# Shaping a minibinder against an RHS repeat protein

Let's begin with the surface our binder covers: a run of beta strands and connecting loops, with hydrophobic side chains exposed among charged ones. It belongs to an RHS repeat domain-containing protein from Halomonas llamarensis.

Here is the target: RNDLGHPLAVTGPEGTTAFAYDDTDLPDRPTTMTDAGGATHQRAYNALGQITAQIDCSQQRTTYSYDRHGYLASVTNA

And here is the starting 87-residue minibinder: SRPLTPAILAQPLRFFDGAPMSEPIDFLAKLMRGGVSEEQLERTKERLAEVAEAARDESPDAINQKLAEEFLRLAREFGVPFTVTPQ

Computed backbone of the complex, before any changes:
């Protein structure tokens, strides 16, 4: 039976899109997606499941910080 | 590999949690590209946007499930099969 928590790849007419699950605190949420063209997108999360960083296929990194109430406090492009 | 179901597709959509809805919608439309016409791609984006707007007050997992359900309904309508490789 399928492992509903960790699908590794979806295949269709465009080709295969792959997912990686590298966050041991949130093992059911993908951290990396690679599309059929080979473009890779990455995201990191805090323990609450909020995004803290992303890297697009051109290697541009964006980081996110949150205040003590959990509201988004800043967004920083590298 | 297995046939793709809504519950299976909804899981990796968590990659987009917290992002603008255009991101998961564009990702889903891109999965169908190559198997449908440009008109069918645009209809896919329009239907997914309608689903996301109707569910905007629901949890991320509920929104992802509804997006996955509508996506696969459209894929069936257009005759586009999908499979999944499990862990």
């Amino acid at each position: 039976r399928n492992d509903l928590g960790h699908p590794l790849a979806v295949t269709g007419p465009e080709g295969t899109t792959a997912f990686a699950y590298d966050d041991t605190d949130l093992p059911d949420r993908p951290t990396t997606m690679t599309d059929a063209g080979g473009a890779t997108h990455q995201r990191a999360y805090n323990a609450l499941g909020q995004i803290t960083a992303q890297i697009d296929c051109s290697q541009q990194r964006t980081t996110y910080s949150y205040d003590r109430h959990g509201y988004l406090a800043s967004v920083t492009n590298a | 590999s297995r046939p793709l179901t809504p519950a299976i597709l909804a899981q990796p959509l968590r990659f987009f949690d917290g992002a603008p809805m255009s991101e998961p919608i564009d990702f889903l439309a891109k999965l169908m590209r190559g198997g449908v016409s440009e008109e069918q791609l645009e209809r896919t984006k329009e239907r997914l946007a309608e689903v996301a707007e109707a569910a905007r007050d629901e949890s991320p997992d509920a929104i992802n499930q509804k997006l996955a359900e509508e996506f696969l309904r459209l894929a069936r309508e257009f005759g586009v099969p999908f499979t999944v490789t499990p862990q």

The binder lays two helices across this surface and pairs its C-terminal strand with the target's strand around Leu8 to Thr11. Every structure and effect we discuss comes from computational prediction, with nothing measured. Each mutant is built on the running best and compared with it, and substitutions always refer to the binder.

## 1. L4Y, D17E and F82Y

At the outset, the binder's Leu4 touches target Val10, Asp17 forms a salt bridge with target Arg29, and Phe82 rests on target Gly12 and Pro13. If these three substitutions are made, the binder is predicted to bind worse, so we leave them behind.

Glu17 keeps the salt bridge, but Tyr4 finds no lasting partner and Tyr82 only skims the surface. Lost hydrophobic contact is a plausible cause, though we cannot separate the substitutions.

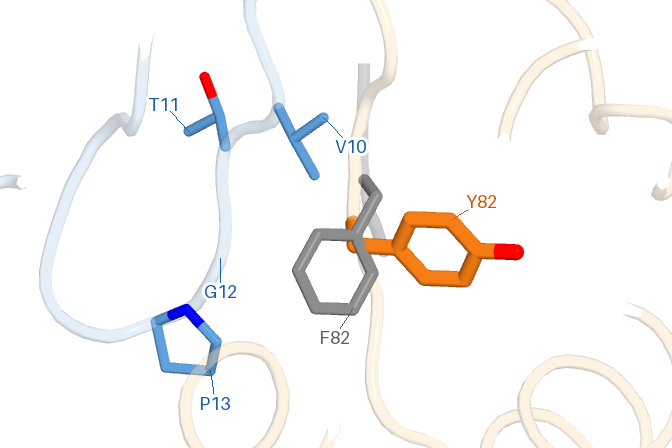
F82Y is shown near target Val10 to Pro13, with the old side chain gray, the new one orange and the target's residues blue. Dashes in these pictures mark polar contacts in a single prediction; a bond that most other predictions lack is treated as absent in the text.

## 2. K30R

Lys30, on the binder's second helix, pairs with target Asp35. The K30R variant is no different from the running best in predicted binding, and lysine stays.

Arginine makes the same salt bridge, which suggests that either positive side chain serves here.

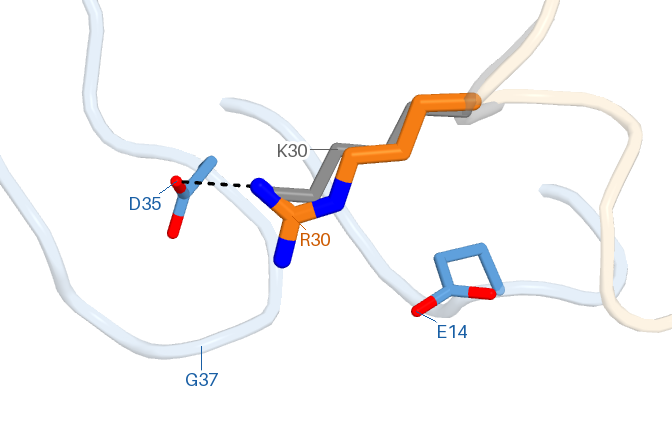
K30R is shown with target Glu14, Asp35 and Gly37.

## 3. R14K

Arg14, on the binder's first helix, leans against target Arg29. Once R14K is introduced, the modelled interaction persists essentially unaltered, so we keep arginine.

Lys14 touches target Asp28, and its backbone hydrogen-bonds to Arg29. The charge is conserved, and the shape carrying it seems to matter little.

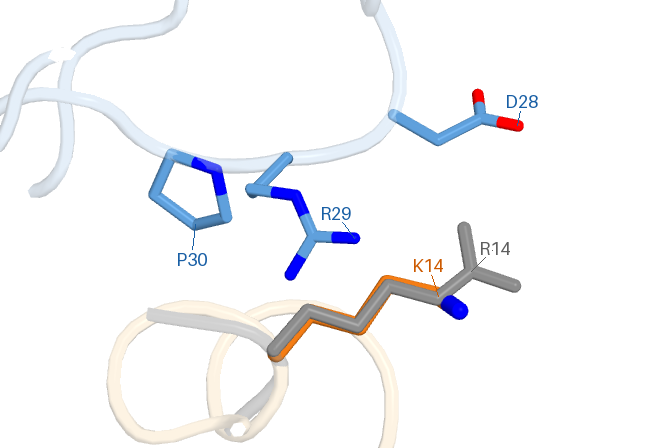
R14K is shown with target Asp28, Arg29 and Pro30.

## 4. P12L and E23T

Pro12, in the first helix, touches target Pro7 and Phe19, while Glu23, in the second, forms a salt bridge with target Arg43. With P12L and E23T, the binder is predicted to outperform the running best, and both are carried forward.

Leu12 lies against target Leu8 and Phe19, and the binder's Phe15 now reaches that phenylalanine too. Thr23 gives up the salt bridge. Fuller hydrophobic packing may outweigh that loss, but neither substitution is tested alone.

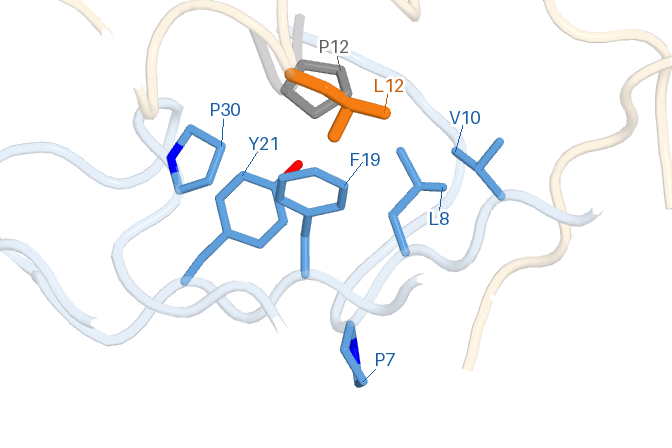
P12L is shown among target Pro7, Leu8, Val10, Phe19, Tyr21 and Pro30.

## 5. R33N, G35M and P86Y

The binder's loop residue Arg33 lies along target Glu14 and pairs with its charge. Gly35 grazes target Pro13, and Pro86, in the binder's strand, grazes target Leu4, Pro7 and Leu8. If these substitutions are applied, predicted binding goes down sharply, and we drop them.

Met35 gains contact with target Pro13, and Tyr86 with His6 and Pro7. However, Asn33 hardly reaches Glu14, and the backbone hydrogen bond from binder Gly34 to that glutamate disappears. Loosening this loop may cost more than the added bulk returns.

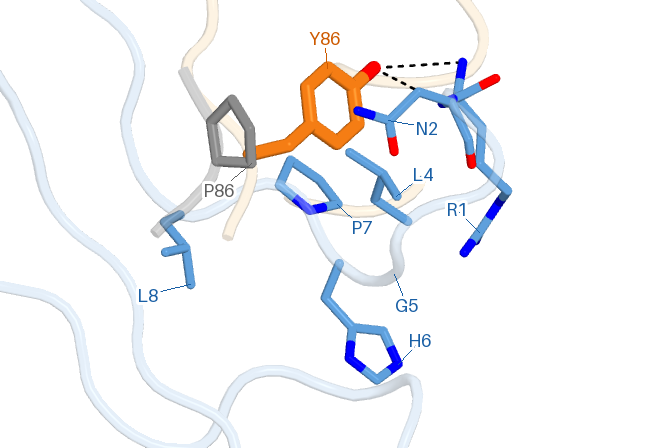
P86Y is shown beside the target's N-terminal stretch, including His6, Pro7 and Leu8.

## 6. K30R, F82W and T83Q

Lys30 pairs with target Asp35, Phe82 covers target Gly12 and Pro13, and Thr83 makes a backbone hydrogen bond with target Thr11. With these substitutions, the binder is expected to bind worse, so the running best stands.

The salt bridge and backbone bond survive, and Trp82 spreads across target Val10 to Pro13, although binder Phe27 loses target Phe19. Since K30R alone was neutral, suspicion falls on the other two. Touching more of the target is evidently no guarantee of a better fit.

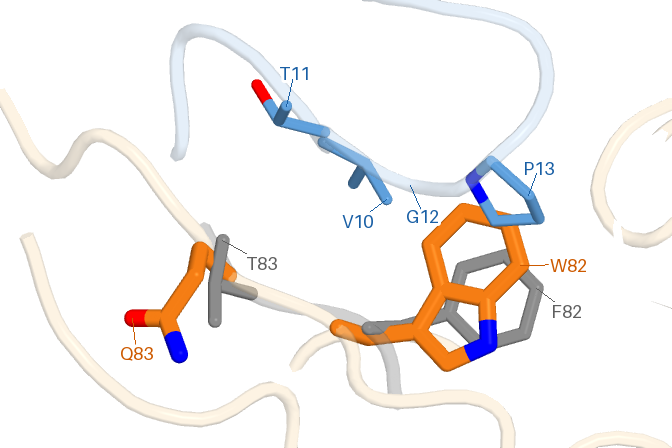
F82W and T83Q are shown along target Val10 to Pro13.

## 7. F15N and R33E

Phe15, on the first helix, nestles among target Phe19, Pro30 to Met33, His41 and Arg43, with backbone hydrogen bonds to Arg43 and Tyr45. Arg33 pairs with target Glu14. The F15N, R33E variant is predicted to be a far weaker binder than the running best, and we set it aside.

Asn15 retains only target Pro30 and the backbone bond to Arg43. Glu33 drifts off the target, as we might expect of one acid facing another. Either the emptied pocket or the reversed charge could be costly.

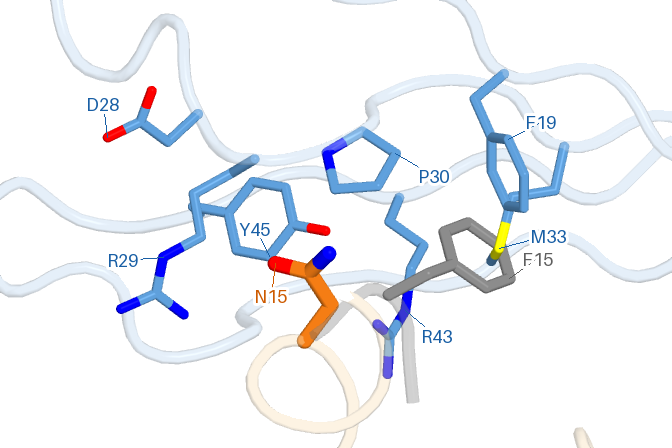
F15N is shown with target Phe19, Pro30, Met33, Arg43, Tyr45 and neighbors.

## 8. F15L, F27W and M32Y

Phe15 occupies that same pocket. On the second helix, Phe27 rests on target Thr17, Phe19 and Met33, and Met32 brushes target Pro13. Once these substitutions are introduced, the predicted interaction weakens greatly, and none is kept.

The binder can no longer be placed reliably, so we have no new contacts to interpret. Shrinking one ring side chain while enlarging its neighbor at the interface may spoil the fit around target Phe19 and Met33.

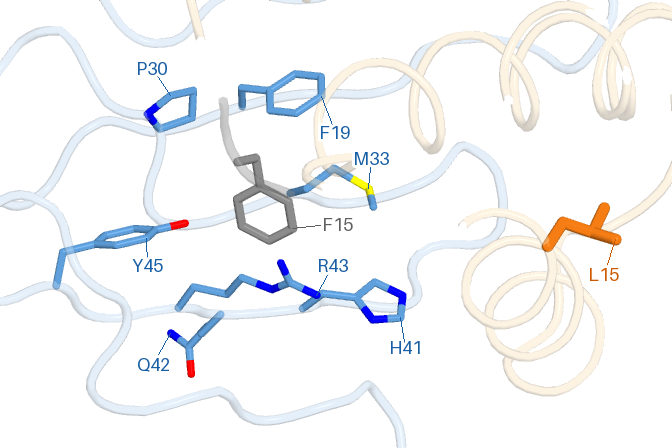
F15L is laid onto the earlier design's pose, with target Phe19, Pro30, Met33, His41 to Arg43 and Tyr45.

## 9. F27Y, L31M and G35A

Phe27 sits on target Thr17, Phe19 and Met33. Leu31 lightly touches target Pro13, Glu14 and Thr17, and Gly35 brushes Pro13. With these three replaced, the binder is predicted to underperform the running best, which we retain.

Tyr27 hydrogen-bonds to target Thr17, Met31 reaches Val10, and Ala35 meets Pro13. Yet both Tyr27 and binder Phe15 lose target Phe19. Perhaps accommodating the hydroxyl disturbs that aromatic cluster.

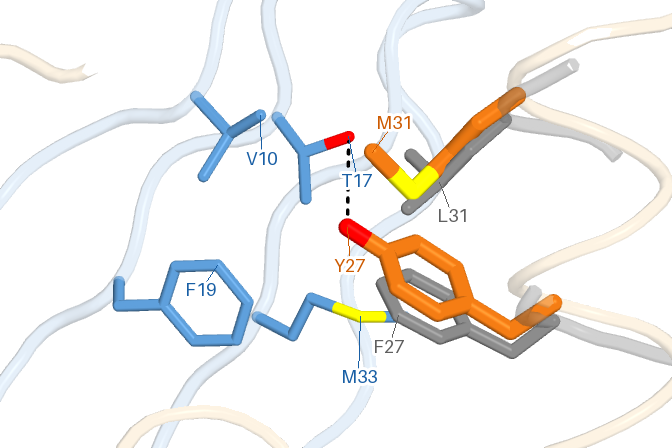
F27Y and L31M are shown with target Val10, Thr17, Phe19 and Met33.

## 10. R33Y and F82N

Arg33 pairs with target Glu14, and Phe82 covers the adjacent Gly12 and Pro13. If R33Y and F82N are applied, computed binding goes down, so neither goes forward.

Tyr33 still touches target Glu14 but offers no positive charge, and Asn82 scarcely meets the surface. Binder Lys30 and Gly34 also lose their polar contacts. The grip around this target loop probably loosens on both sides.

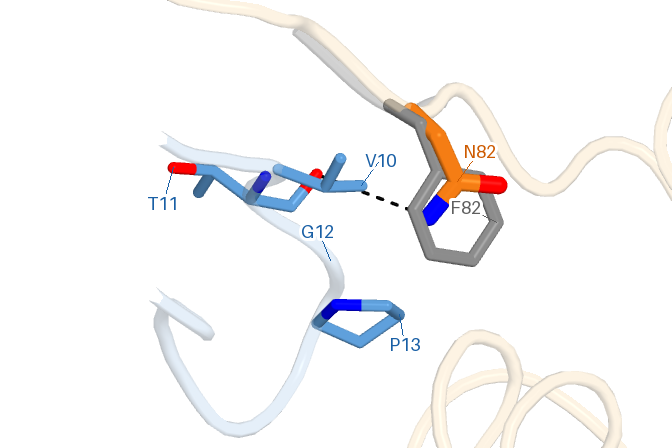
F82N is shown opposite target Val10 to Pro13.

## 11. L12E, F15M and P81Q

Leu12 contacts target Leu8 and Phe19, Phe15 fills its pocket, and the loop residue Pro81 skims target Thr11 to Pro13. If these substitutions are made, the binder is predicted to bind much worse, and we discard them.

Glu12 keeps its neighbors and adds a hydrogen bond to target Tyr21, while Gln81 stays peripheral. Met15 loses target Thr31, Thr32 and His41, along with its backbone bonds. An underfilled pocket is a likely contributor, as is a charge placed against hydrophobic residues.

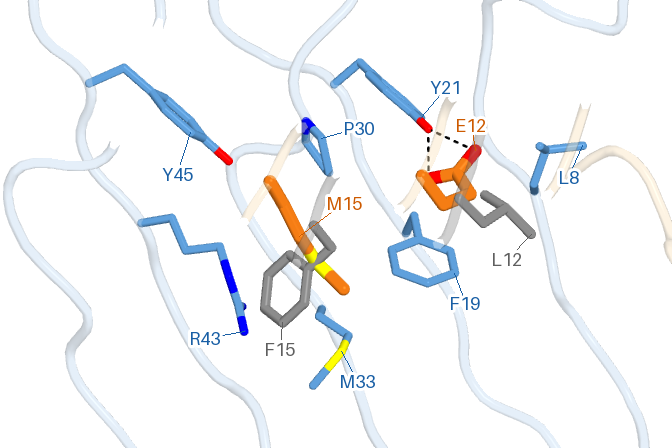
F15M and L12E are shown with target Leu8, Phe19, Tyr21, Pro30, Met33, Arg43 and Tyr45.

## 12. G35W, V80L and P81L

All three loop positions face target Pro13, with Val80 resting on it and Gly35 and Pro81 only brushing it. This variant is a weaker binder than the running best in the prediction, so it goes no further.

Trp35 lies against target Pro13 and Glu14 and hydrogen-bonds to both, while the leucines make only slight contact. Meanwhile, binder Phe15 and Phe27 both lose target Phe19. Bulk at the edge may be shifting the center of the interface.

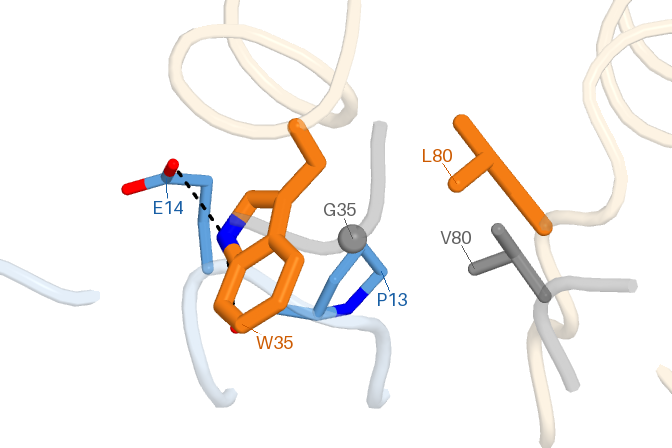
G35W and V80L are shown beside target Pro13 and Glu14.

## 13. L4N and A19P

The binder's Leu4 touches target Val10, and its Ala19, in the loop between the helices, just reaches target Arg43. Once L4N and A19P are introduced, the modelled interaction weakens, and we keep neither.

Pro19 finds a hydrophobic patch at target Ile51, Tyr64 and Leu72, but Asn4 loses hold of the target, as tyrosine did there. That loss, or a loop stiffened by proline, could explain the decline.

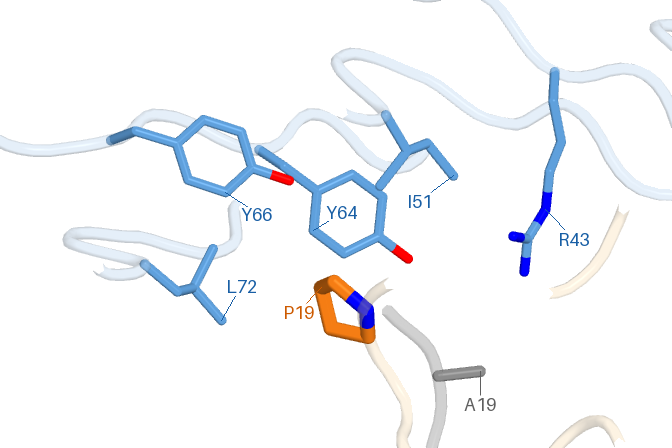
A19P is shown with target Arg43, Ile51, Tyr64, Tyr66 and Leu72.

## 14. F15I

Here Phe15, in its pocket between target Phe19 and Arg43, changes alone. With F15I, the binder is predicted to fall far short of the running best, and phenylalanine stays.

Ile15 reaches only target Phe19 and Pro30, and the backbone bonds are gone. So hydrophobicity alone seems insufficient: a short, branched side chain cannot span the space that the flat ring covers.

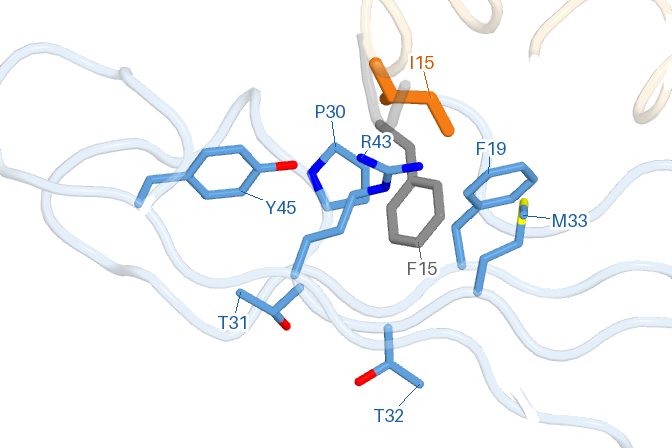
F15I is shown with target Phe19, Pro30 to Met33, Arg43 and Tyr45.

## 15. P81M

Pro81 sits just before the binder's strand, skimming target Thr11 to Pro13. If P81M is applied, predicted binding goes down, so we keep proline.

Met81 is equally peripheral, and its contacts do not explain the result. Binder Phe15 does lose target Phe19, and proline may help indirectly by holding the backbone in shape.

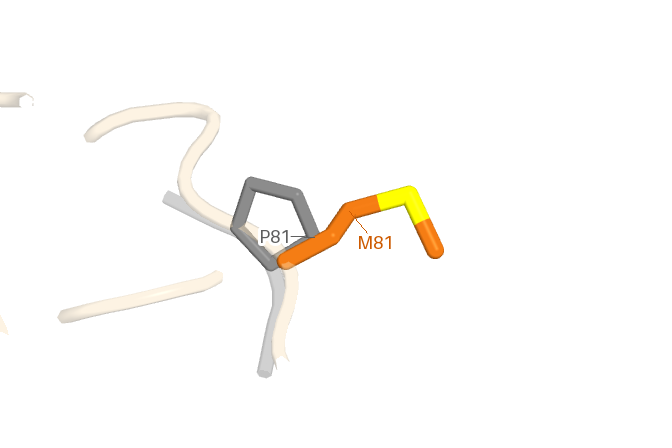
P81M is shown with no target residue close enough to be drawn.

## 16. I8A, A19Q and P86M

Ile8, on the first helix, touches target Leu4. Ala19 grazes target Arg43, and Pro86 grazes target Leu4, Pro7 and Leu8. If these substitutions are made, the binder is predicted to bind better, and this mutant becomes the running best.

Ala8 settles against target Pro7, as do binder Gln11 and Leu12. Gln19 hydrogen-bonds to target Gln54, Met86 lies on His6 and Pro7, and binder Gln87 gains a backbone bond to His6. Closer seating around Pro7 may help, but Tyr86 made similar contacts in a much poorer mutant, and the credit remains shared.

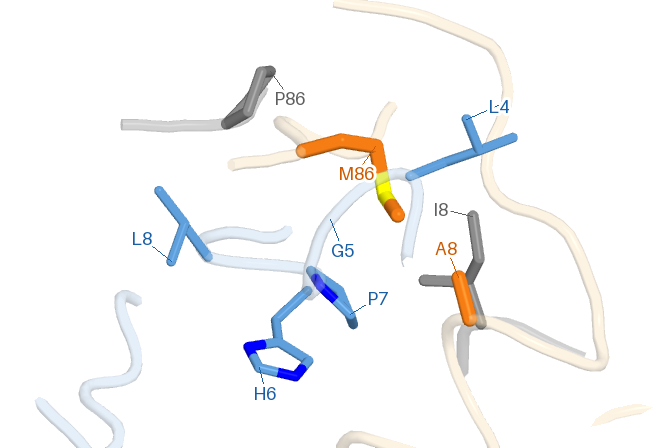
P86M and I8A are shown along target Leu4 to Leu8.

## 17. D17F

Asp17, in the loop after the first helix, forms a salt bridge with target Arg29. The D17F variant is predicted to be a stronger binder than the running best, and we carry it forward.

Phe17 lies against that same arginine, while binder Arg14 loses both its backbone bond to it and their close approach of like charges. An aromatic face can stack on arginine, and this may be worth more than an exposed salt bridge competing with water.

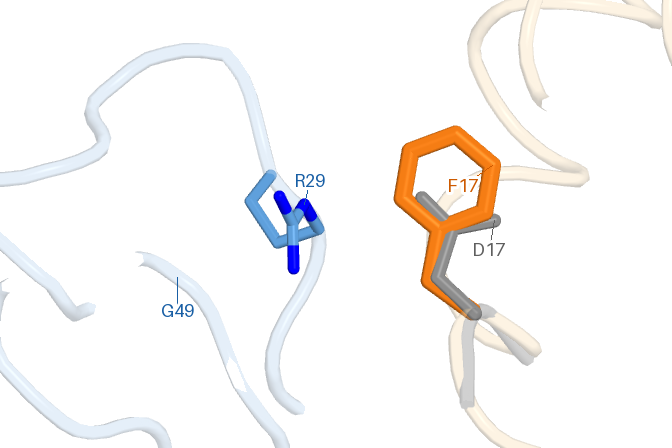
D17F is shown with target Arg29 and Gly49.

## 18. F15L

Phe15 still spans the pocket from target Phe19 to Arg43, its backbone bonded to Tyr45. Once F15L is introduced, the predicted interaction weakens drastically, and the running best stands.

Leu15 touches only target Pro30 and makes a backbone bond to Arg43. Binder Ala8, Phe17 and Gln19 lose their partners as well, suggesting that the ring positions the binder as a whole.

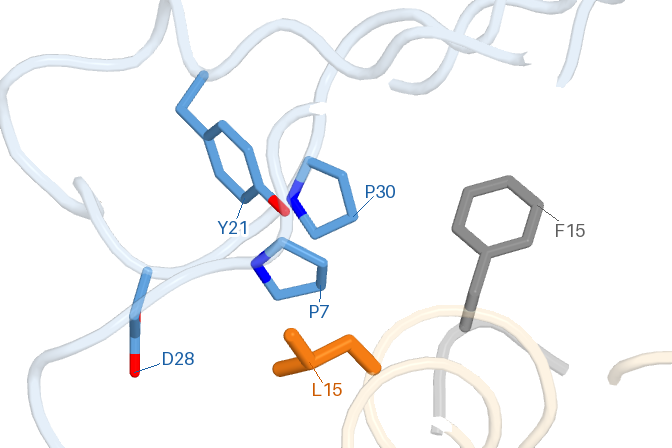
F15L is shown with the old binder laid onto the new pose, near target Pro7, Tyr21, Asp28 and Pro30.

## What this target wants

The best design overall is mutant 17, carrying I8A, P12L, D17F, A19Q, E23T and P86M. Its modelled interface is confident, and it is predicted to bind far better than the start.

Here is its sequence: SRPLTPAALAQLLRFFFGQPMSTPIDFLAKLMRGGVSEEQLERTKERLAEVAEAARDESPDAINQKLAEEFLRLAREFGVPFTVTMQ

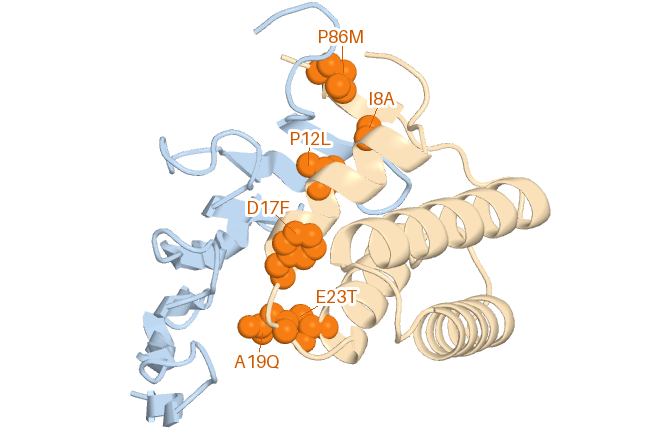
The whole final complex is shown with the target pale blue, the binder pale orange and the side chains that differ from the start as orange spheres.

Above all, the predictions favor phenylalanine at binder position 15, in the pocket bounded by target Phe19, Pro30, Met33 and Arg43. Every mutant replacing it fares far worse, including those with isoleucine or leucine alone. They also favor an aromatic ring at 17 against target Arg29, either lysine or arginine at 30 facing target Asp35, and proline at 81.

The remaining preferences come from combined substitutions and are less certain. Binder Leu12 and Phe27 pack around target Phe19, and Leu4 covers target Val10. Arg33 lies along target Glu14, and Phe82 rests on target Gly12 and Pro13. Ala8 and Met86 meet target Pro7, and Gln19 bonds to target Gln54. Alongside them, the binder's terminal strand pairs with the target through backbone bonds at 83, 85 and 87.

The predictions argue against polar replacements for these hydrophobic residues, larger rings at 27 or 82, and added bulk at 35. They also caution against prizing a new contact at the rim when it comes with looser packing around target Phe19.